Side-chain swaps in an antibody against a DUF86 protein

The target was a DUF86 domain-containing protein from the Bacteria candidate phyla group.

Target sequence: MFLGLFGGNKSSERGRRATTGFLKPYDKARITSEWGRIEQLVSAGSPSAIKEAVLAADKLLDYALAQISSGETMGERLKNSFSAFPRDVYQGLWDAHKARNAMVHEINYDLSVLMAKEVLGKFKRGFMALGASLSN

Starting antibody Fv, with heavy (HC) and light (LC) chains each numbered sequentially: VH: EVQLVESGGGLVQPGGSLRLSCAASGFTISSYIMVWVRQAPGKGLEWVAFIFPYDGDTYYADTMKGRFTISRDNSKNTLYLQMNSLRAEDTAVYYCTRHDGYPFGFDVWGQGTLVTVSS VL: DIQMTQSPSSLSASVGDRVTITCSASSSVLNLYWYQQKPGKSPKPWIYRASNLDSGVPSRFSGSGSGTDFTLTISSLQPEDFATYYCQHNGPKSFTFGQGTKVEIK

Predicted starting complex, target first:
């Protein structure tokens, strides 16, 4: 599985290098394809498939943010992209990324199927706000 | 009604300090990017400082670096600007405003509070 | 930070004239905003995301542009349009205003 190969643009606090600020048709198509795979993982329903789906969605968001925003880390790119999303969508992405971090770093964190669907819904709305065509 | 009301402006000598307050009503300041913007007499708009609501991080324009501190008290729904080591060039009307990030930008502004730094 | 340069700095025009104000950024910007400010008043939101009129803005106003070059146009200047207009963009860690364009009615 191939995510994040084209890492984000390098950034400077003084703005010496600019990013494009929007997704290109290739990037939208890639997001649509990878989202289909993520939905298949959720349909499988096992705890490991659900964990993989959330990790994949977070990586896919990092890929998308790298095309429109500066920053060396996913968290920095997310912070720098607040202007790209309606406020409620952005709050959801912030919360979804925090849930992914909790899942990775907390030994006893248990993510139910319902909670995973909520988290993935937040990622999905983010991708749609960037112009990706995602059904349902 | 959504409102922002600034207070705490006044006359102060160079080297002095003031604390500005901005009381918000009709919305929760923890849900918005809260910003101080100033305007010297006859001059343009200049952002001063903002607080990012999602992590509480603060940012300052280079000209205020080290002298000004933005903060908020979410329980009082109030934004603050602590201004220290004031200079004559800090004389301005200070506006409290909010930014939604997207799509509308700076959609609500206070009426401003005048800070005059003069001997 | 991205520098925002407005042109002209000021202008005078007659009622009914078409007026165009430009805002040029030193590098590409995603979202550009326009604000109207009358003497002694707070700025008012005017145009959001380059081309969308805020609530209550007369249809004689329009905004256009993308990337580095943006315009605000008044198709038929009215006396109440006397004001200073500011463009503004969001940086990752800043909110930058243009220097303003003062519009005066002859």

All structures and binding effects here came from computation rather than measurement.

The first trial combined HC p.Ser31Ala + HC p.Ile33Leu + LC p.Asn90Asp. HC Ser31 had grazed target Arg87, HC Ile33 had rested on target Phe82, and LC Asn90 had hydrogen-bonded to target Ser83. Predicted binding was enhanced, and the trio became the running best. Ala31 made a backbone hydrogen bond to Arg87, Leu33 stayed on Phe82, and Asp90 packed against Ser83. HC His99 also reached Phe82, HC Asp100 formed a salt bridge with Arg87, and HC Tyr102 moved from Ser83 to target Ala84. The firmer hold on Arg87 may have helped, but no single swap could be credited.

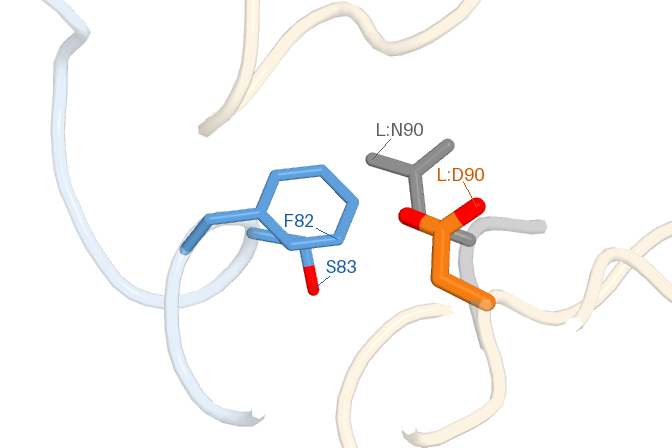
LC p.Asn90Asp beside target Phe82 and Ser83, with the old side chain gray, the new one orange and the target blue. The close-ups each come from a single predicted structure, whose polar contacts are dashed; the discussion ignores those that don't recur across predictions.

HC p.Phe52Tyr added a hydroxyl to a ring nestled among target Lys79, Phe82, Tyr90 and Trp94. It sharply weakened predicted affinity. No reliable pose emerged, though a polar group could plausibly be hard to accommodate in such aromatic surroundings.

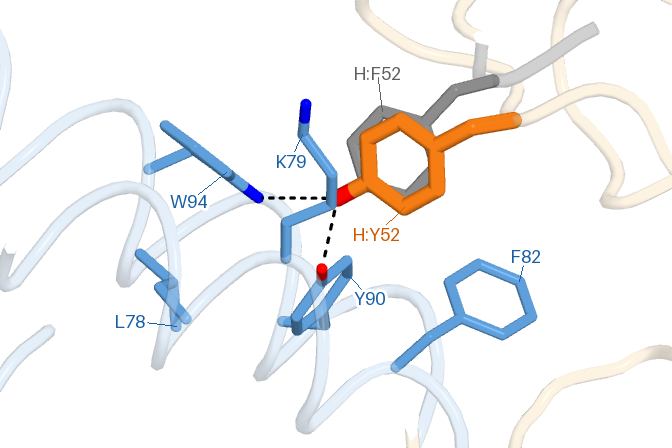
HC p.Phe52Tyr with target Leu78, Lys79, Phe82, Tyr90 and Trp94.

HC p.Tyr59Phe removed the hydroxyl from a residue that hydrogen-bonded to target Lys79. Modelled binding fell relative to the running best. Phe59 only brushed the lysine, suggesting that the hydroxyl had been the useful part.

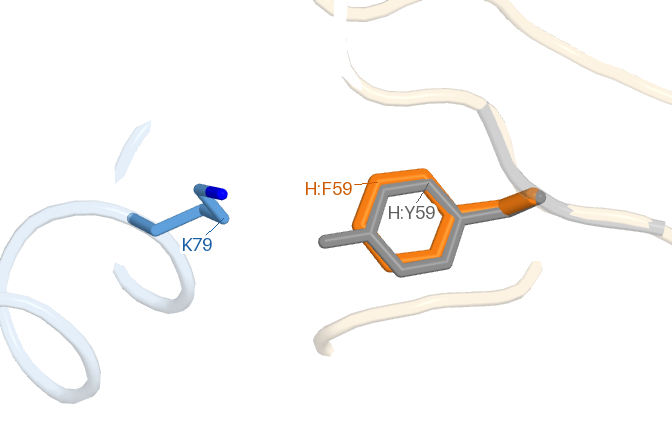
HC p.Tyr59Phe near target Lys79, with the old binder laid onto the new pose.

Next came HC p.Tyr32Glu, where the tyrosine both lay against target Arg87 and hydrogen-bonded to it. Predicted binding was diminished. Glu32 formed a salt bridge with Arg87, but the packing disappeared, as did hydrogen bonds from HC Tyr102 to target Phe85 and from LC Lys93 to target Asn80. An arginine already paired with HC Asp100 may have gained more from a ring than from another charge.

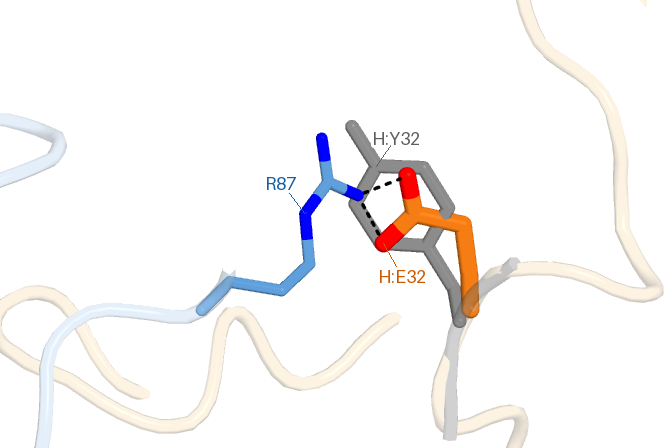
HC p.Tyr32Glu near target Arg87, with the old binder laid onto the new pose.

LC p.Gly91Leu changed a residue in the third light-chain loop that had no steady contact with the target. It improved predicted affinity and was carried forward. Leu91 made no steady contact either, and the hydrogen bond from LC Lys93 to target Asn80 was lost, so the contacts did not explain the gain. Replacing a flexible glycine may have steadied the loop.

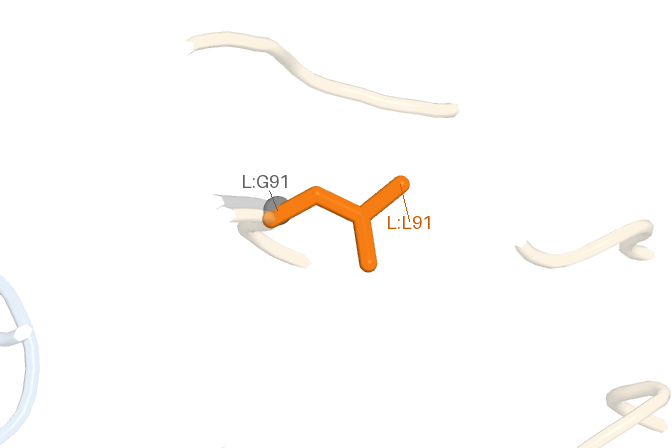
LC p.Gly91Leu with the old binder laid onto the new pose and no target residue close enough to draw.

The next trial joined HC p.Gly101Ala + HC p.Tyr102Asn + LC p.Ser28Arg. Gly101 had skimmed target Ser83 and Phe85, and Ser28 had skimmed target Thr19. Tyr102 had covered target Phe22, Ala84, Phe85 and Pro86, with a backbone-to-backbone hydrogen bond to Phe85. The prediction was weaker binding than the running best. In a shifted pose, Ala101 met Phe82 and Ser83, and Arg28 met Thr19 and Phe22. Asn102 kept only its packing on Phe85 and Pro86, while HC His99 and LC Asp90 lost theirs on Phe82 and Ser83. Losing the ring was one possible cause.

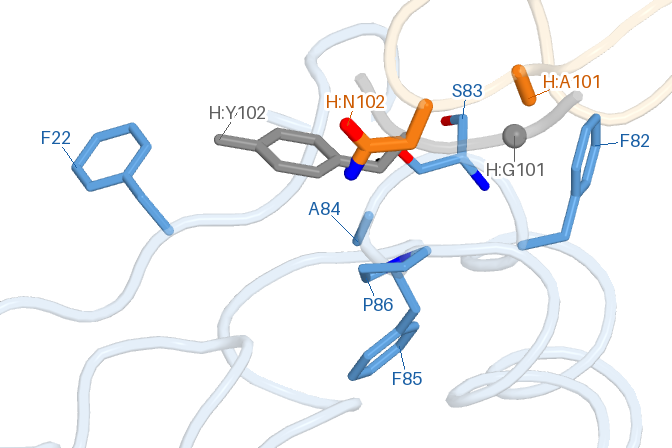
HC p.Tyr102Asn + HC p.Gly101Ala with target Phe22 and Phe82 through Pro86.

HC p.Phe52Tyr was then tried with LC Leu91 in place, the phenylalanine still sitting among target Lys79, Phe82, Tyr90 and Trp94. Predicted binding was greatly diminished. Tyr52 kept those neighbors and hydrogen-bonded to Tyr90, but HC Tyr59 lost its bond to Lys79. The new bond apparently could not repay the cost of fitting a hydroxyl into this pocket.

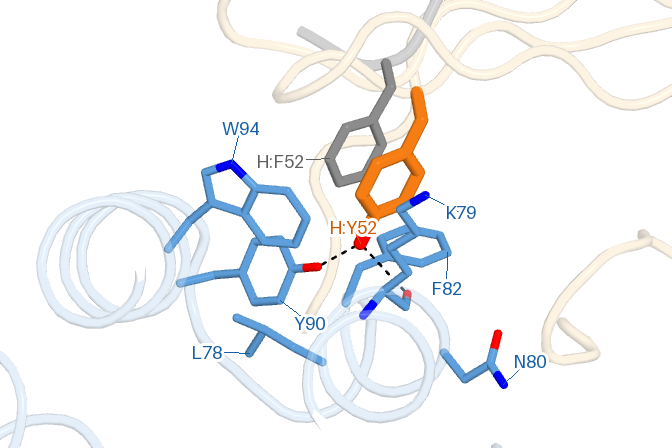
HC p.Phe52Tyr among target Leu78, Lys79, Asn80, Phe82, Tyr90 and Trp94.

HC p.Gly101Leu + LC p.Leu30Tyr + LC p.Lys93Arg enlarged three side chains. Gly101 had lain just beside target Ser83 and Phe85, Leu30 had packed against target Gly21 and Ala84, and Lys93 had formed a salt bridge with target Glu76. The set severely weakened predicted affinity. Crowding was plausible, but without a dependable pose the cause stayed unknown.

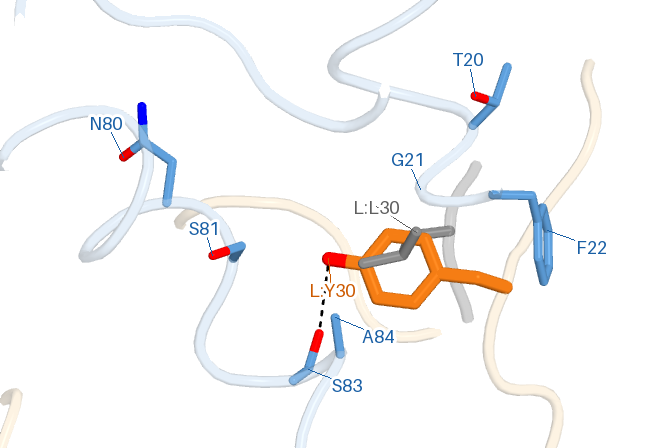
LC p.Leu30Tyr near target Thr20 through Phe22, Asn80, Ser81, Ser83 and Ala84.

HC p.Tyr32Leu + HC p.Asp55Glu + HC p.Tyr102Ser altered all three heavy-chain binding loops. Tyr32 had held target Arg87, Asp55 had paired with target Lys79 while touching Trp94, and Tyr102 had covered the patch around target Phe85. Modelled binding dropped far below the running best. No pose was trustworthy, and removing two rings while lengthening a salt-bridge partner may have disturbed too much at once.

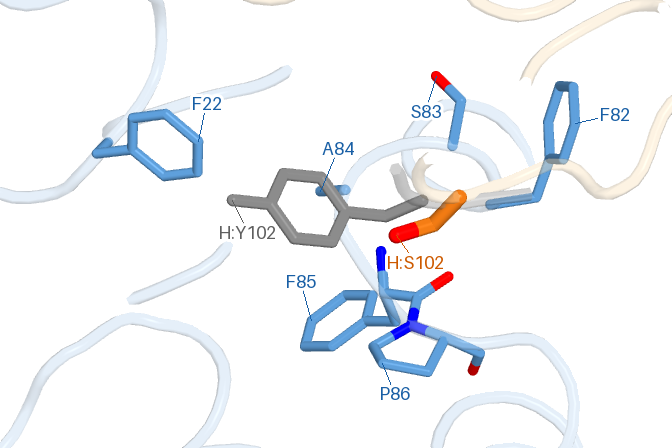
HC p.Tyr102Ser near target Phe22 and Phe82 through Pro86, with the variant laid onto the earlier design's pose.

HC p.Tyr102Phe took only the hydroxyl from the ring lying on target Phe22, Ala84, Phe85 and Pro86. Predicted binding was essentially unaffected, and the running best kept its tyrosine. The pose shifted and Phe102 traded Phe22 for target Ala18, retaining the other contacts and the backbone bond to Phe85. This hydroxyl seemed dispensable.

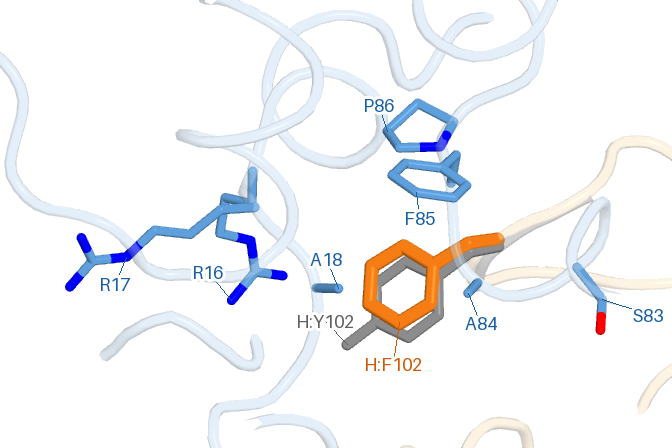
HC p.Tyr102Phe near target Arg16 through Ala18 and Ser83 through Pro86, with the old binder laid onto the new pose.

HC p.Tyr102Ser, on its own, removed the whole ring from that same patch. It weakened predicted affinity. In a shifted pose, Ser102 still touched target Ala84 and Phe85 and kept the backbone bond, but no longer reached Phe22 or Pro86. Taken with the phenylalanine result, this suggested that the ring's broad surface mattered.

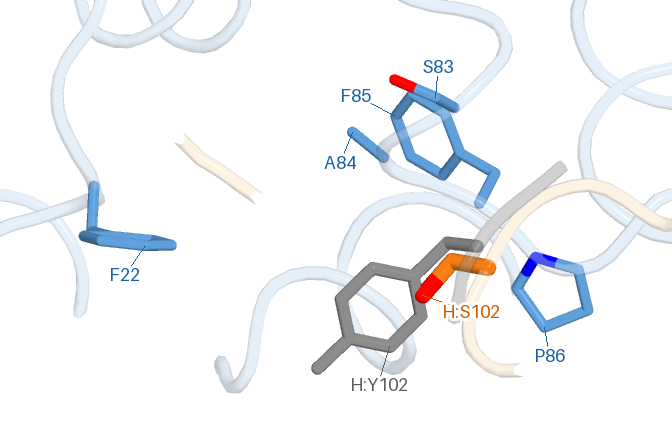
HC p.Tyr102Ser with target Phe22 and Ser83 through Pro86.

Another trial combined HC p.Ala31Phe + HC p.Tyr102Ile + LC p.Asp90Glu. Ala31 had made a backbone hydrogen bond to target Arg87, Tyr102 had covered the Phe85 patch, and Asp90 had packed against and hydrogen-bonded to target Ser83. Computed binding was far weaker than the running best. No convincing pose was found, so the effects of added bulk, a lost ring and a longer acid could not be separated.

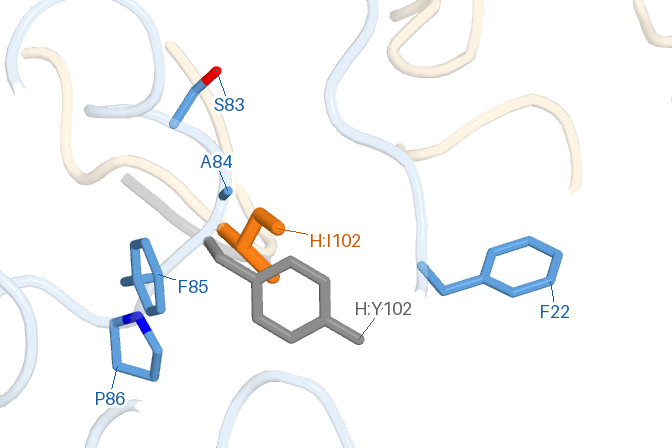
HC p.Tyr102Ile with target Phe22 and Ser83 through Pro86.

LC p.Lys93Ala cut back the lysine that formed a salt bridge with target Glu76. Predicted binding was enhanced, and the swap joined the running best. The pose shifted, and Ala93 took over from LC Pro92 in packing against target Asn80. HC Trp47 gained contact with target Leu5, and HC Phe50 with Leu5 and Phe6. The smaller side chain may have allowed hydrophobic packing worth more than the salt bridge.

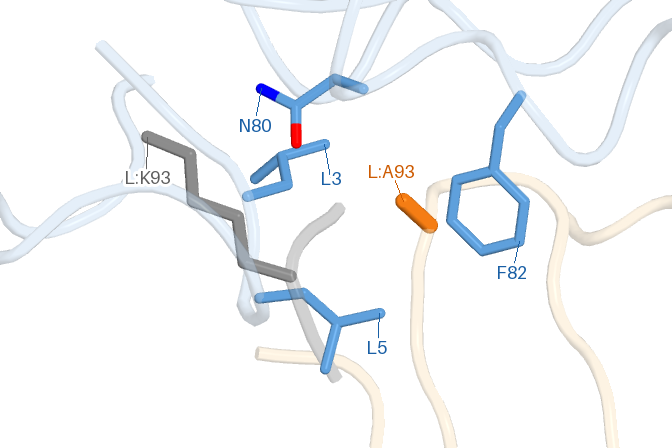
LC p.Lys93Ala near target Leu3, Leu5, Asn80 and Phe82, with the old binder laid onto the new pose.

HC p.Tyr54Trp enlarged a residue that lay on target Tyr90, Gln91 and Trp94 and made a backbone hydrogen bond to Trp94. It weakened predicted affinity. Trp54 reached target Arg87 and hydrogen-bonded to Gln91, and LC Asn31 and Asp90 gained bonds to target Ser83. However, the pose shifted, the Trp94 bond vanished, HC Trp47 and Phe50 left target Leu5, and LC Leu30 left target Thr20. Those losses probably outweighed the gains.

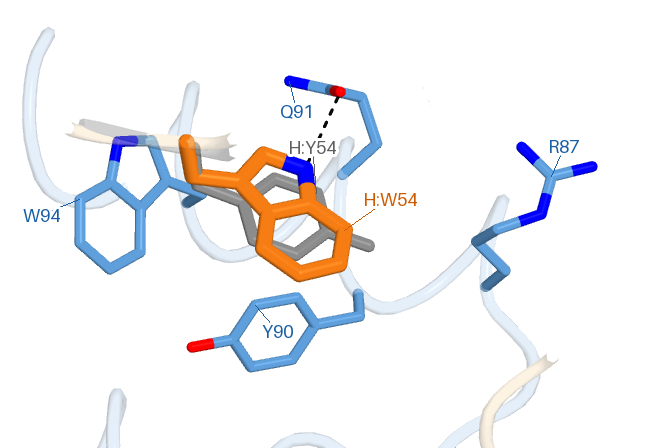
HC p.Tyr54Trp with target Arg87, Tyr90, Gln91 and Trp94.

HC p.Tyr54Phe + HC p.Tyr59Trp + HC p.Tyr102Asp replaced three tyrosines. Tyr54 had bonded to target Trp94, Tyr59 had touched target Phe6 and bonded to Lys79, and Tyr102 had covered the Phe85 patch. Modelled binding fell relative to the running best. In a shifted pose, Phe54 and Trp59 still packed on the target but lacked those hydrogen bonds, and Asp102 lost Phe22 and Pro86. The hold of HC Trp47 and Phe50 on the Leu5 and Phe6 segment also went. Any of these losses could have contributed.

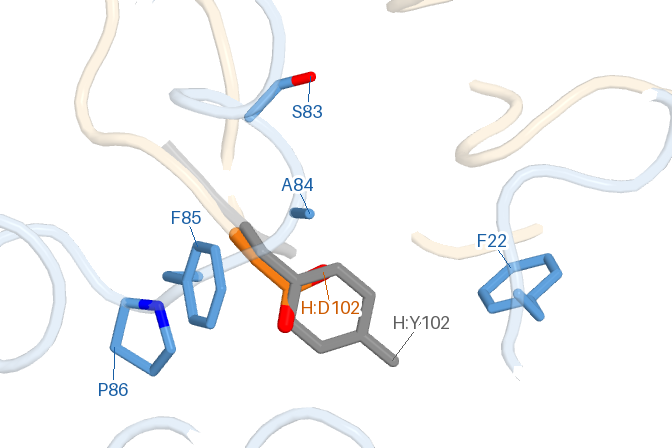
HC p.Tyr102Asp with target Phe22 and Ser83 through Pro86.

The best design overall carried HC p.Ser31Ala + HC p.Ile33Leu + LC p.Asn90Asp + LC p.Gly91Leu + LC p.Lys93Ala. It was predicted to bind far better than the start, with a confidently modelled interface in which LC Leu91 now packed against target Phe22 and Ala84.

Final sequence: VH: EVQLVESGGGLVQPGGSLRLSCAASGFTISAYLMVWVRQAPGKGLEWVAFIFPYDGDTYYADTMKGRFTISRDNSKNTLYLQMNSLRAEDTAVYYCTRHDGYPFGFDVWGQGTLVTVSS VL: DIQMTQSPSSLSASVGDRVTITCSASSSVLNLYWYQQKPGKSPKPWIYRASNLDSGVPSRFSGSGSGTDFTLTISSLQPEDFATYYCQHDLPASFTFGQGTKVEIK

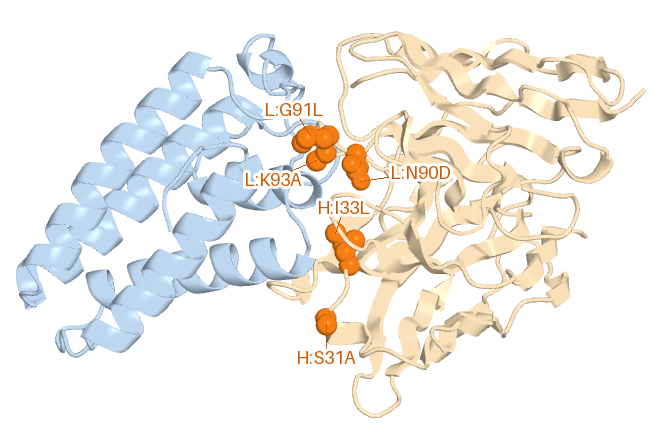
The whole final complex, with the target pale blue, the binder pale orange and side chains that differ from the start as orange spheres.

For this target, the predictions favored phenylalanine at HC 52 among target Phe82, Tyr90 and Trp94, tyrosine at HC 54 beside Trp94, and either ring at HC 102 over Ala84 through Pro86. Target Lys79 was held by HC Asp55, Asp57 and the hydroxyl of Tyr59, and target Arg87 by HC Tyr32, Asp100 and the backbone bond at Ala31. In the light chain, the models preferred leucine at 91 and a small residue at 93, which accompanied packing of HC Trp47 and Phe50 on the target's Leu5 and Phe6 segment. They disfavored a hydroxyl at HC 52, losing the one at HC 59, tryptophan at HC 54, and trading the rings at HC 32 or 102 for smaller polar side chains, even where a new salt bridge or hydrogen bond appeared.